Varying a nanobody against a bacterial inorganic diphosphatase

The starting design was a 120-residue nanobody, set against a bacterial inorganic diphosphatase with its CDR2 and CDR3 loops supplying much of the contact. All structures and outcomes described here were computed, and none was measured in an assay. Residues are numbered sequentially along each chain, without an antibody numbering scheme.

Target sequence: MVSMFTKAIDFLGKTVSVHIDRPLHTKHPKHGWVYELNYGFVPHTKSPDREELDVYVIGVNKPVEKFAGVCVTIIHRTNDDDNKLIVVSEDQKEYY

Starting nanobody sequence: QVQLVETGGGLVQAGGSLRLSCAASGNIFRENDMGWFRQAPGKQRELVAAILQISTAGYADSVKGRFTISRDNTKGSVYLQMNSLKPEDTAVYYCAAGRITRLKFIFDYWGRGTQVTVSS

Computed backbone of the complex, before any changes:
Amino acid sequence: MVSMFTKAIDFLGKTVSVHIDRPLHTKHPKHGWVYELNYGFVPHTKSPDREELDVYVIGVNKPVEKFAGVCVTIIHRTNDDDNKLIVVSEDQKEYY
Amino acid sequence: QVQLVETGGGLVQAGGSLRLSCAASGNIFRENDMGWFRQAPGKQRELVAAILQISTAGYADSVKGRFTISRDNTKGSVYLQMNSLKPEDTAVYYCAAGRITRLKFIFDYWGRGTQVTVSS
């Protein structure tokens, strides 16, 4: 069986290139909530919710639009349709 | 059934402080982002603060610098420390659990609410 969806687990421990479309300190245009982390996605991926695989970038204290780092963990939900990667800089991976 | 239970509401003078607590039953706490919403009479429910599964917090502009959300993963509890309270903060405060994504805020689980009244 070949899955059509990206498996988040395949990124664990690997360097991941991330595009950030919710940079640190920016406000969500609809809800007004301020993102206190860089939030983005892995380009060219497809999650079951038909969007790219989501990524939290942790430990970067300024807004960025692109980032490359190490996937140190995966956030799962019981229904598995909204998994997220946690990506940190290479020099911070030991703290996670 | 999943249950979120808020405590800590009450009457307080302007300039005062309150700490709200929310206990989550079952596995809901571990698997969700958590939030505090409020609703004043005649107004729509609004997000006050939210805290991700990874403990990163965010706030509405009207409360930033005065309110602090936190979570205790060991106890399965979420807190809202409310300082420098104003009469405008008077509302029913609801604990909620759900998902904050790049695209959507989806909160599926709600407590019954706790009243906060700030007198001048």
């Amino acid at each position: 069986m070949v899955s059509m969806f990206t498996k988040a687990i395949d990124f664990l421990g690997k360097t991941v290139s991330v595009h950030i479309d919710r940079p640190l300190h920016t406000k969500h245009p609809k809800h007004g909530w301020v993102y206190e982390l860089n939030y983005g996605f892995v380009p060219h991926t497809k999650s079951p919710d038909r969007e790219e695989l989501d990524v939290y970038v942790i430990g970067v204290n300024k807004p960025v639009e692109k980032f490359a780092g190490v996937c140190v963990t995966i956030i799962h939900r019981t229904n598995d349709d909204d998994n997220k990667l946690i990506v940190v800089s290479e020099d911070q991976k030991e703290y996670y | 059934q999943v249950q979120l239970v808020e405590t800590g509401g009450g009457l307080v003078q302007a300039g005062g402080s309150l700490r709200l607590s929310c206990a989550a039953s079952g596995n809901i706490f571990r698997e969700n982002d958590m939030g505090w919403f409020r609703q004043a009479p005649g107004k729509q429910r609004e997000l006050v603060a939210a805290i991700l599964q990874i403990s990163t917090a965010g706030y509405a502009d009207s409360v930033k610098g005065r309110f602090t959300i936190s979570r205790d993963n060991t106890k399965g509890s979420v807190y809202l420390q409310m300082n420098s309270l104003k009469p405008e903060d008077t509302a029913v405060y609801y604990c909620a659990a759900g998902r904050i994504t790049r695209l959507k805020f989806i909160f599926d689980y709600w407590g019954r609410g706790t009243q906060v009244t700030v007198s001048s």

The target's Trp33 lay against the nanobody's Leu47, Ala50, Ile100 and Phe105. In CDR2, Leu52 and Ile54 covered a hydrophobic patch that included the target's Leu37, Tyr56 and Ile75. In CDR3, Arg102 formed salt bridges with the target's Asp21, Glu52 and Asp54, and Arg99 with its Asp82. CDR1 added hydrogen bonds to the target's Arg77 and Thr78. Each variant was made from the best design so far, the baseline, and compared with it. Every change named is in the nanobody.

The first variant, Y59D in CDR2, scored above the starting design. Tyr59 had only grazed the target's Trp33 and Val34, and Asp59 did little more. Nearby, the nanobody's Ala50 gained a backbone hydrogen bond to the target's Trp33 and Leu47 met its His31, although a salt bridge from Lys64 to its Glu36 disappeared. The smaller residue may have let this face settle differently. Y59D entered the baseline.

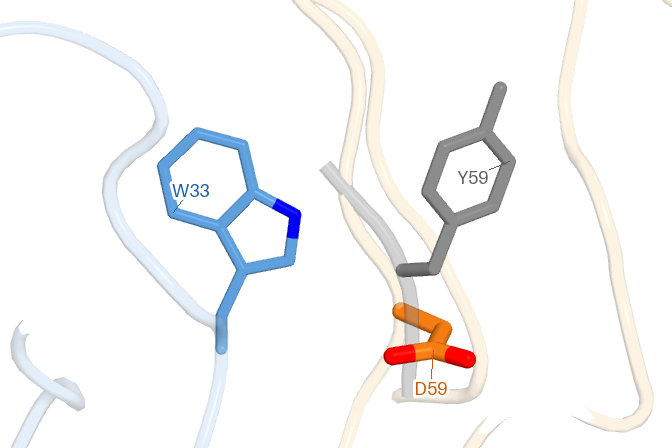
Y59D beside the target's Trp33, with the old side chain in gray, the new one in orange and target residues in blue. Only one of the repeated predictions is pictured each time, with dashes for its possible hydrogen bonds; the text follows the consensus of the predictions, so the two can differ.

R102Y/F105L, in CDR3, scored far below the baseline, and the model could not place it reliably. Tyrosine lacks the charge with which Arg102 had paired with the target's acidic cluster, and leucine lacks the ring that Phe105 had laid against the target's His28, His31 and Trp33. Either loss could have been responsible.

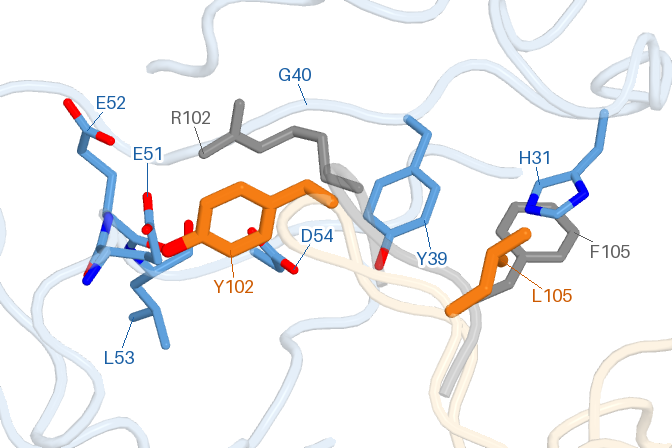
R102Y/F105L laid onto the baseline pose, near the target's His31, Tyr39, Glu52 and Asp54.

I100E was far less likely to bind, by the model, and yielded no dependable structure. Ile100 had made a backbone hydrogen bond to the target's Tyr39, which glutamate could in principle also make. The likelier difficulty was a charged side chain among the target's aromatic rings.

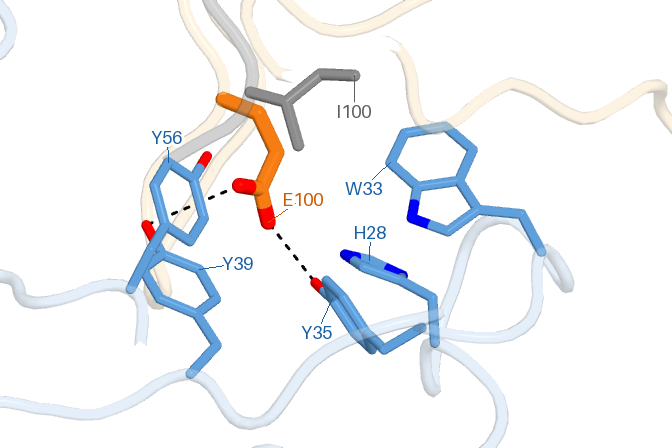
I100E among the target's His28, Trp33, Tyr35, Tyr39 and Tyr56.

F105Y also fell far below the baseline, with no trustworthy pose. Phe105 had rested on the target's His28, His31 and Trp33, and tyrosine adds only a hydroxyl. That group may have been hard to accommodate in the loop as it then stood, but the contacts did not settle the matter.

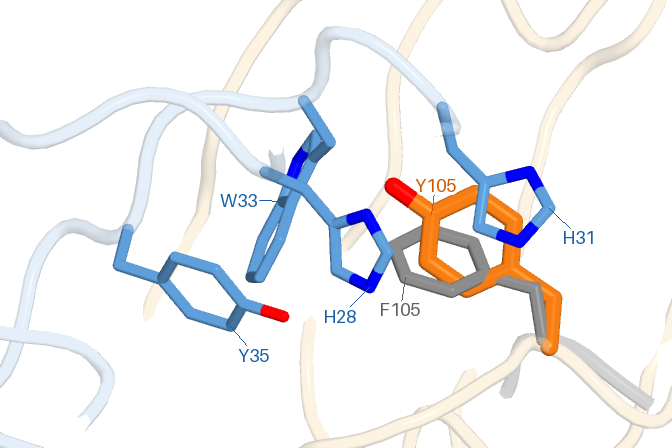
F105Y beside the target's His28, His31, Trp33 and Tyr35.

With proline at the same position, F105P, the design again scored far lower. Pro105 kept the contact with the target's His31 but reached neither His28 nor Trp33. The nanobody's Ala50 lost its hydrogen bond to that tryptophan and Leu52 its packing there, although Ile100 moved against it. Proline is short and restricts the backbone, so it probably disturbed the fit around Trp33.

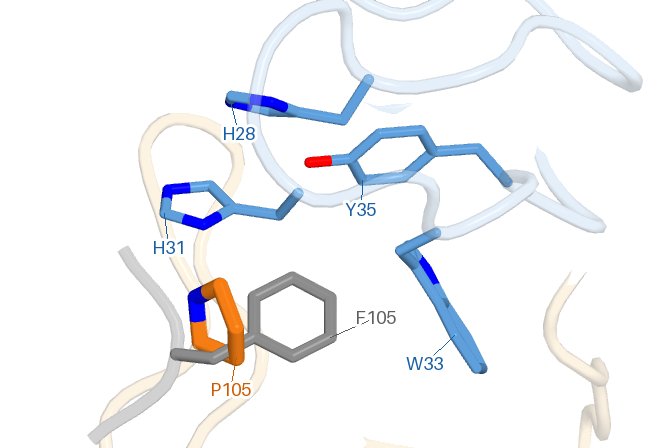
F105P beside the target's His28, His31, Trp33 and Tyr35.

The model rated G98R/R102Y far less likely to bind and found no convincing placement for it. Gly98 had lain just within reach of the target's Arg77, so arginine there risked both crowding and repulsion. Tyr102 once more removed the charge facing the target's acidic cluster. The two effects could not be separated.

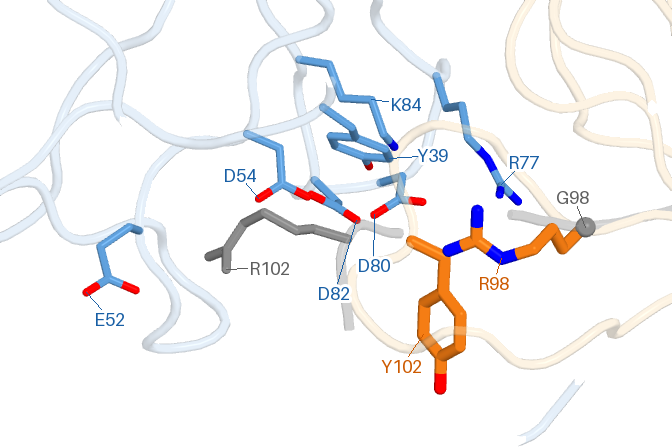
G98R/R102Y laid onto the baseline pose, near the target's Glu52, Asp54, Arg77 and Asp82.

D59L scored below the baseline. Like Asp59, Leu59 only brushed the target's Gly32, Trp33 and Val34, so the contacts offered no explanation. Since aspartate had now outscored both tyrosine and leucine, a small polar side chain may suit this edge of the interface.

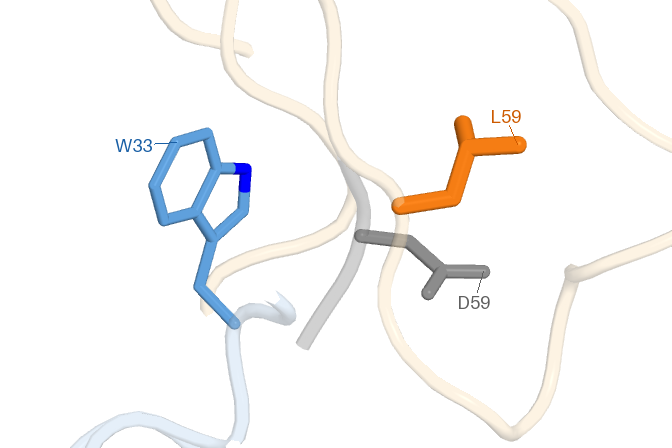
D59L beside the target's Trp33.

R99K/R102K was far less likely to bind, by the model, and its position on the target was uncertain. Arg99 had paired with the target's Asp80 and Asp82, and Arg102 with its Asp21, Glu52 and Asp54. Lysine keeps the positive charge but lacks the flat guanidinium group that can hydrogen bond in several directions. Charge alone was apparently insufficient at one or both positions.

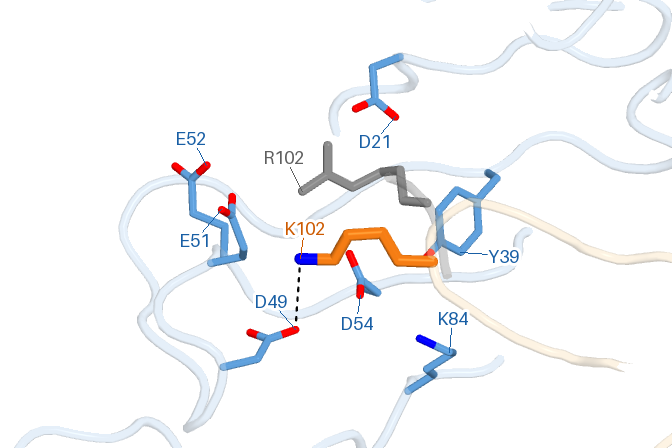
R102K near the target's Asp21, Tyr39, Glu52 and Asp54.

L52S, in CDR2, scored far below the baseline and could not be placed with confidence. Leu52 had nestled among the target's Trp33, Leu37 and Tyr56. Serine is too small and polar to fill such a space, which suggests that this hydrophobic contact helped anchor the nanobody.

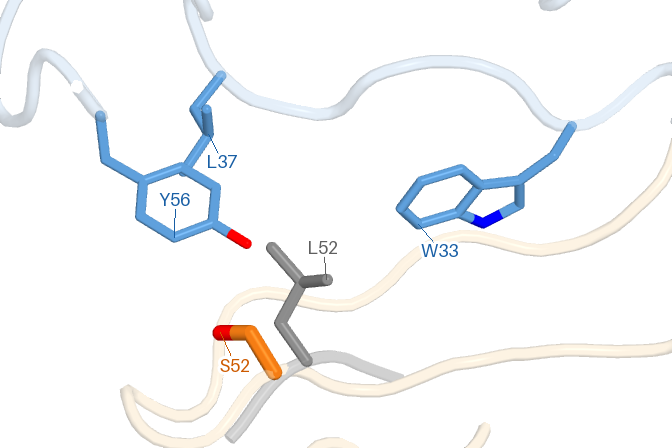
L52S facing the target's Trp33, Leu37 and Tyr56.

L103P scored about level with the baseline. Leu103 had leaned on the target's Glu51, whereas Pro103 only skimmed its Arg22 and His28, and the nanobody's Ile100 regained contact with the target's Trp33. The leucine side chain seemed to contribute little, but with no gain from proline it stayed.

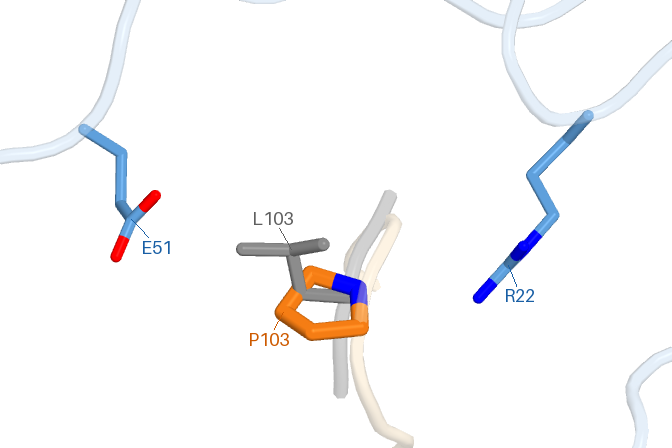
L103P near the target's Arg22 and Glu51.

T56I, in CDR2, was more likely to bind, by the model. Thr56 had touched the target's Glu36, and Ile56 kept that contact while also reaching its Leu37. Isoleucine branches as threonine does but is larger and nonpolar, so it plausibly extended the hydrophobic patch beside the nanobody's Leu52. T56I joined Y59D in the baseline.

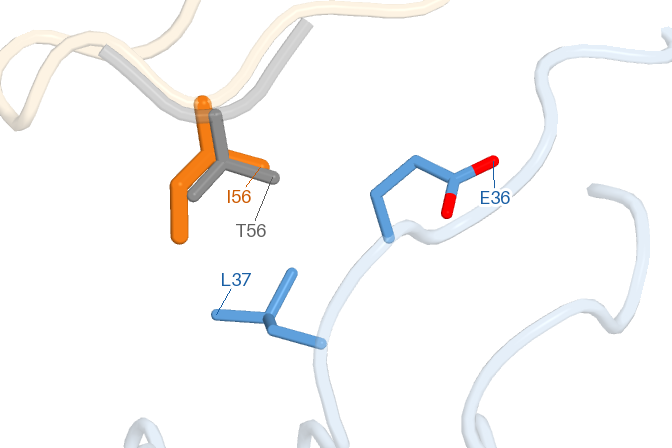
T56I against the target's Glu36 and Leu37.

G58R scored below this new baseline. Arg58 kept glycine's backbone hydrogen bond to the target's Trp33, lay against Trp33 and Val34, and formed a salt bridge with the target's Glu36. Elsewhere, the nanobody's Asp61 lost its packing on the target's Lys27, and backbone hydrogen bonds shifted in CDR3. The added contacts may not have repaid the cost of fitting and immobilizing so long a side chain.

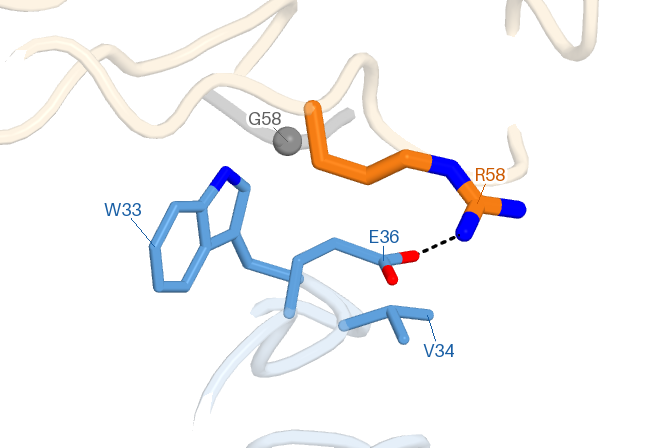
G58R beside the target's Trp33, Val34 and Glu36.

K104S/F105Y scored above the baseline. Lys104 had held no lasting contact, whereas Ser104 made a backbone hydrogen bond to the target's His31. Tyr105 touched His31 too, giving up phenylalanine's contacts with His28 and Trp33. Along the loop, Ile100 now packed against the target's Tyr35, Thr101 hydrogen bonded to that residue through the backbone, and Arg102 lay against the target's Arg22. F105Y alone had fared very poorly on an earlier baseline, so serine may have allowed a loop arrangement that accommodated tyrosine. K104S was never tried alone, however, and both changes were carried forward as a pair.

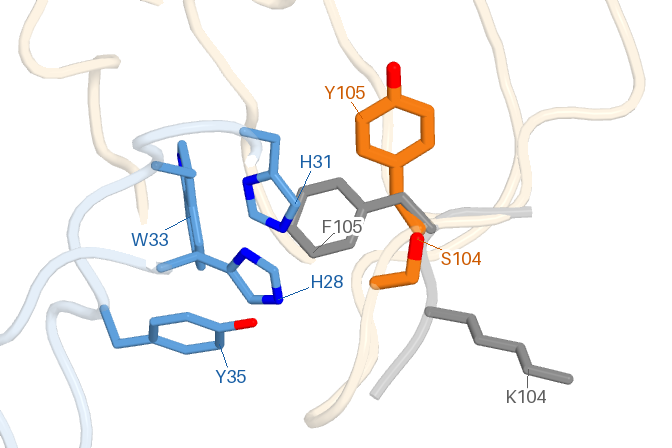
K104S/F105Y beside the target's His28, His31, Trp33 and Tyr35.

Q53W/G58S, in CDR2, came out far below the updated baseline. Gln53 had scarcely reached the target's Ile75 and His76, while Trp53 pressed on its Ile75 and Ile86. Ser58 touched the target's Trp33 but lacked glycine's backbone hydrogen bond to it. The nanobody also lost backbone bonds from Ala50 to the target's Trp33 and from Asp59 to its Val34, suggesting that the pair had displaced CDR2.

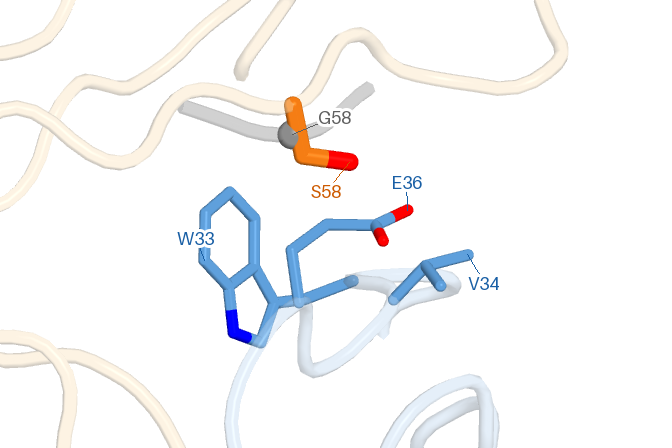
G58S, from the Q53W/G58S variant, beside the target's Trp33, Val34 and Glu36.

I100E, tried on the current baseline, was far less likely to bind, by the model. Ile100 had packed against the target's Trp33 and Tyr35. Glu100 left Trp33, lay against Tyr35 and Tyr39, and hydrogen bonded to Tyr35 and, through the backbone, to the target's Lys84. The backbone bonds of the nanobody's Ala50 and Asp59 were lost. New polar contacts apparently could not offset burying a carboxylate among aromatic rings.

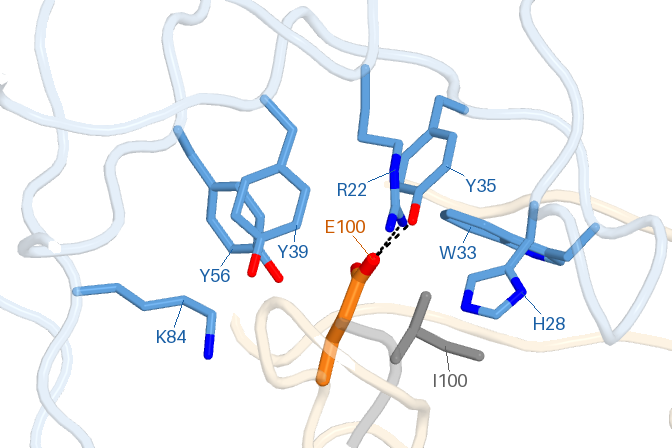
I100E with the target's Trp33, Tyr35, Tyr39 and Lys84.

G58S/I100E likewise scored far below the baseline. Ser58 hydrogen bonded to the backbone of the target's Val34, and Glu100 lay against its Trp33 and Tyr39. However, the nanobody's Ala50, Asp59 and Asp61 all lost their backbone bonds to the target strand running from Gly32 to Val34. The result resembled I100E alone, so the glutamate was probably enough to explain it.

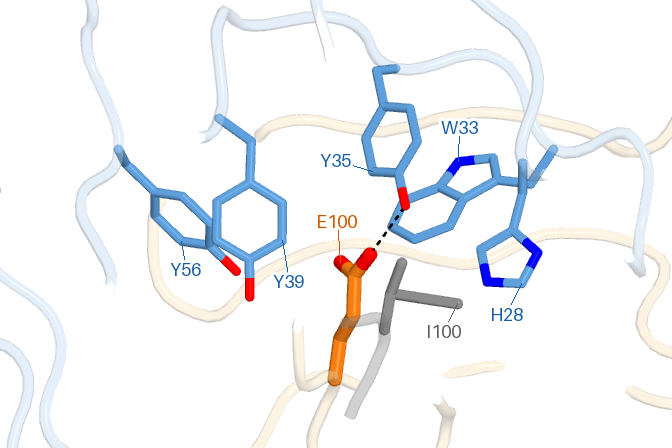
I100E, from the G58S/I100E variant, among the target's Trp33, Tyr35 and Tyr39.

G58S by itself left the predicted likelihood of binding essentially unchanged and was not kept. Ser58 preserved the backbone hydrogen bond to the target's Trp33, packed against Trp33 and Val34, and added a hydrogen bond to the Val34 backbone. The position thus seemed to have room for a small side chain, and serine alone could not account for the poor showing of the pairs containing it.

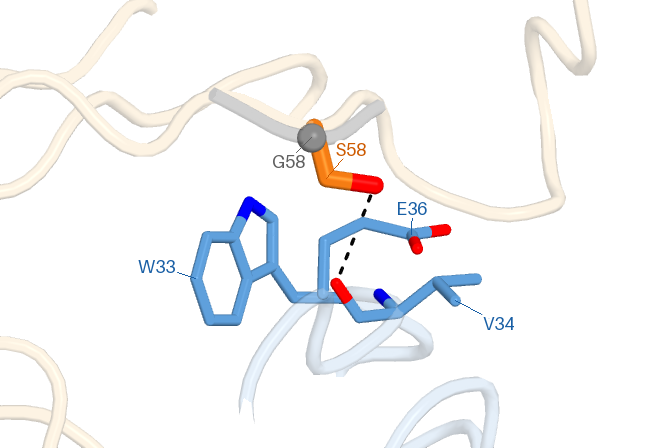
G58S beside the target's Trp33, Val34 and Glu36.

Q53W by itself scored below the baseline. Trp53 gained a firm contact with the target's Ile75, but the nanobody's Ile54 lost its own, as it had in Q53W/G58S. The large ring appeared to displace a neighbor that already fitted. The drop was smaller than for the pair, so the two changes may have interfered with each other.

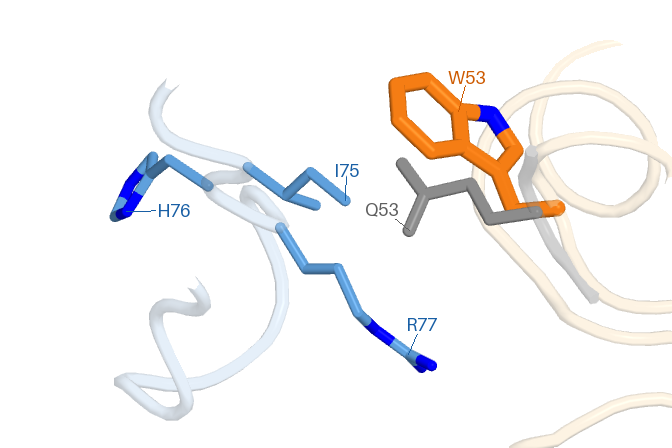
Q53W near the target's Ile75, His76 and Arg77.

I100E/S104E was far less likely to bind, by the model. Glu100 hydrogen bonded to the target's Tyr35 and Tyr56 but did not keep isoleucine's contact with Trp33. Glu104 traded serine's backbone bond to the target's His31 for a salt bridge with its Lys30, and backbone bonds from the nanobody's Asp61 and Thr101 were lost. The glutamate at position 100 was again the likely cause, leaving the effect of S104E unknown.

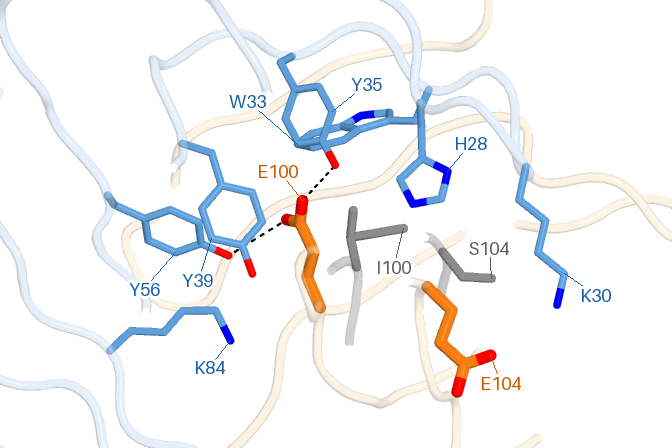
I100E/S104E near the target's Lys30, Trp33, Tyr35 and Tyr56.

The best design overall was therefore T56I/Y59D/K104S/F105Y. It scored far above the starting design, although its predicted interface was only moderately confident.

Final nanobody sequence: QVQLVETGGGLVQAGGSLRLSCAASGNIFRENDMGWFRQAPGKQRELVAAILQISIAGDADSVKGRFTISRDNTKGSVYLQMNSLKPEDTAVYYCAAGRITRLSYIFDYWGRGTQVTVSS

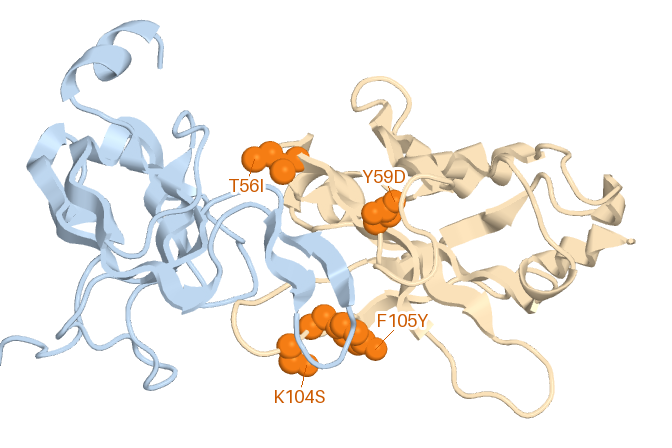
The final complex, with the target in pale blue, the nanobody in pale orange and the side chains that differ from the start as orange spheres.

The predictions favored a binder that covers the target's Trp33, Tyr35, Leu37 and Tyr56 with nonpolar side chains, here Leu52, Ile56 and Ile100, with Ile54 reaching the target's Ile75. They also favored keeping backbone hydrogen bonds along the target's Gly32 to Tyr35, with glycine or serine at binder position 58 and aspartate at 59. Arginines at binder positions 99 and 102 suited the target's acidic groups, Asp80 and Asp82 for the former and Asp21 and Asp54 for the latter, though neither arginine was changed alone. Beside the target's His31, the binder's Ser104 and Tyr105 were favored together, while position 103 tolerated leucine or proline.

The predictions disfavored glutamate at binder position 100, serine at 52, the bulk of tryptophan at 53 or arginine at 58, and proline at 105 or tyrosine there while Lys104 remained. Extra contacts were a poor guide on their own, since several changes added them and still scored lower, often while loosening the existing fit along the target's Trp33 strand.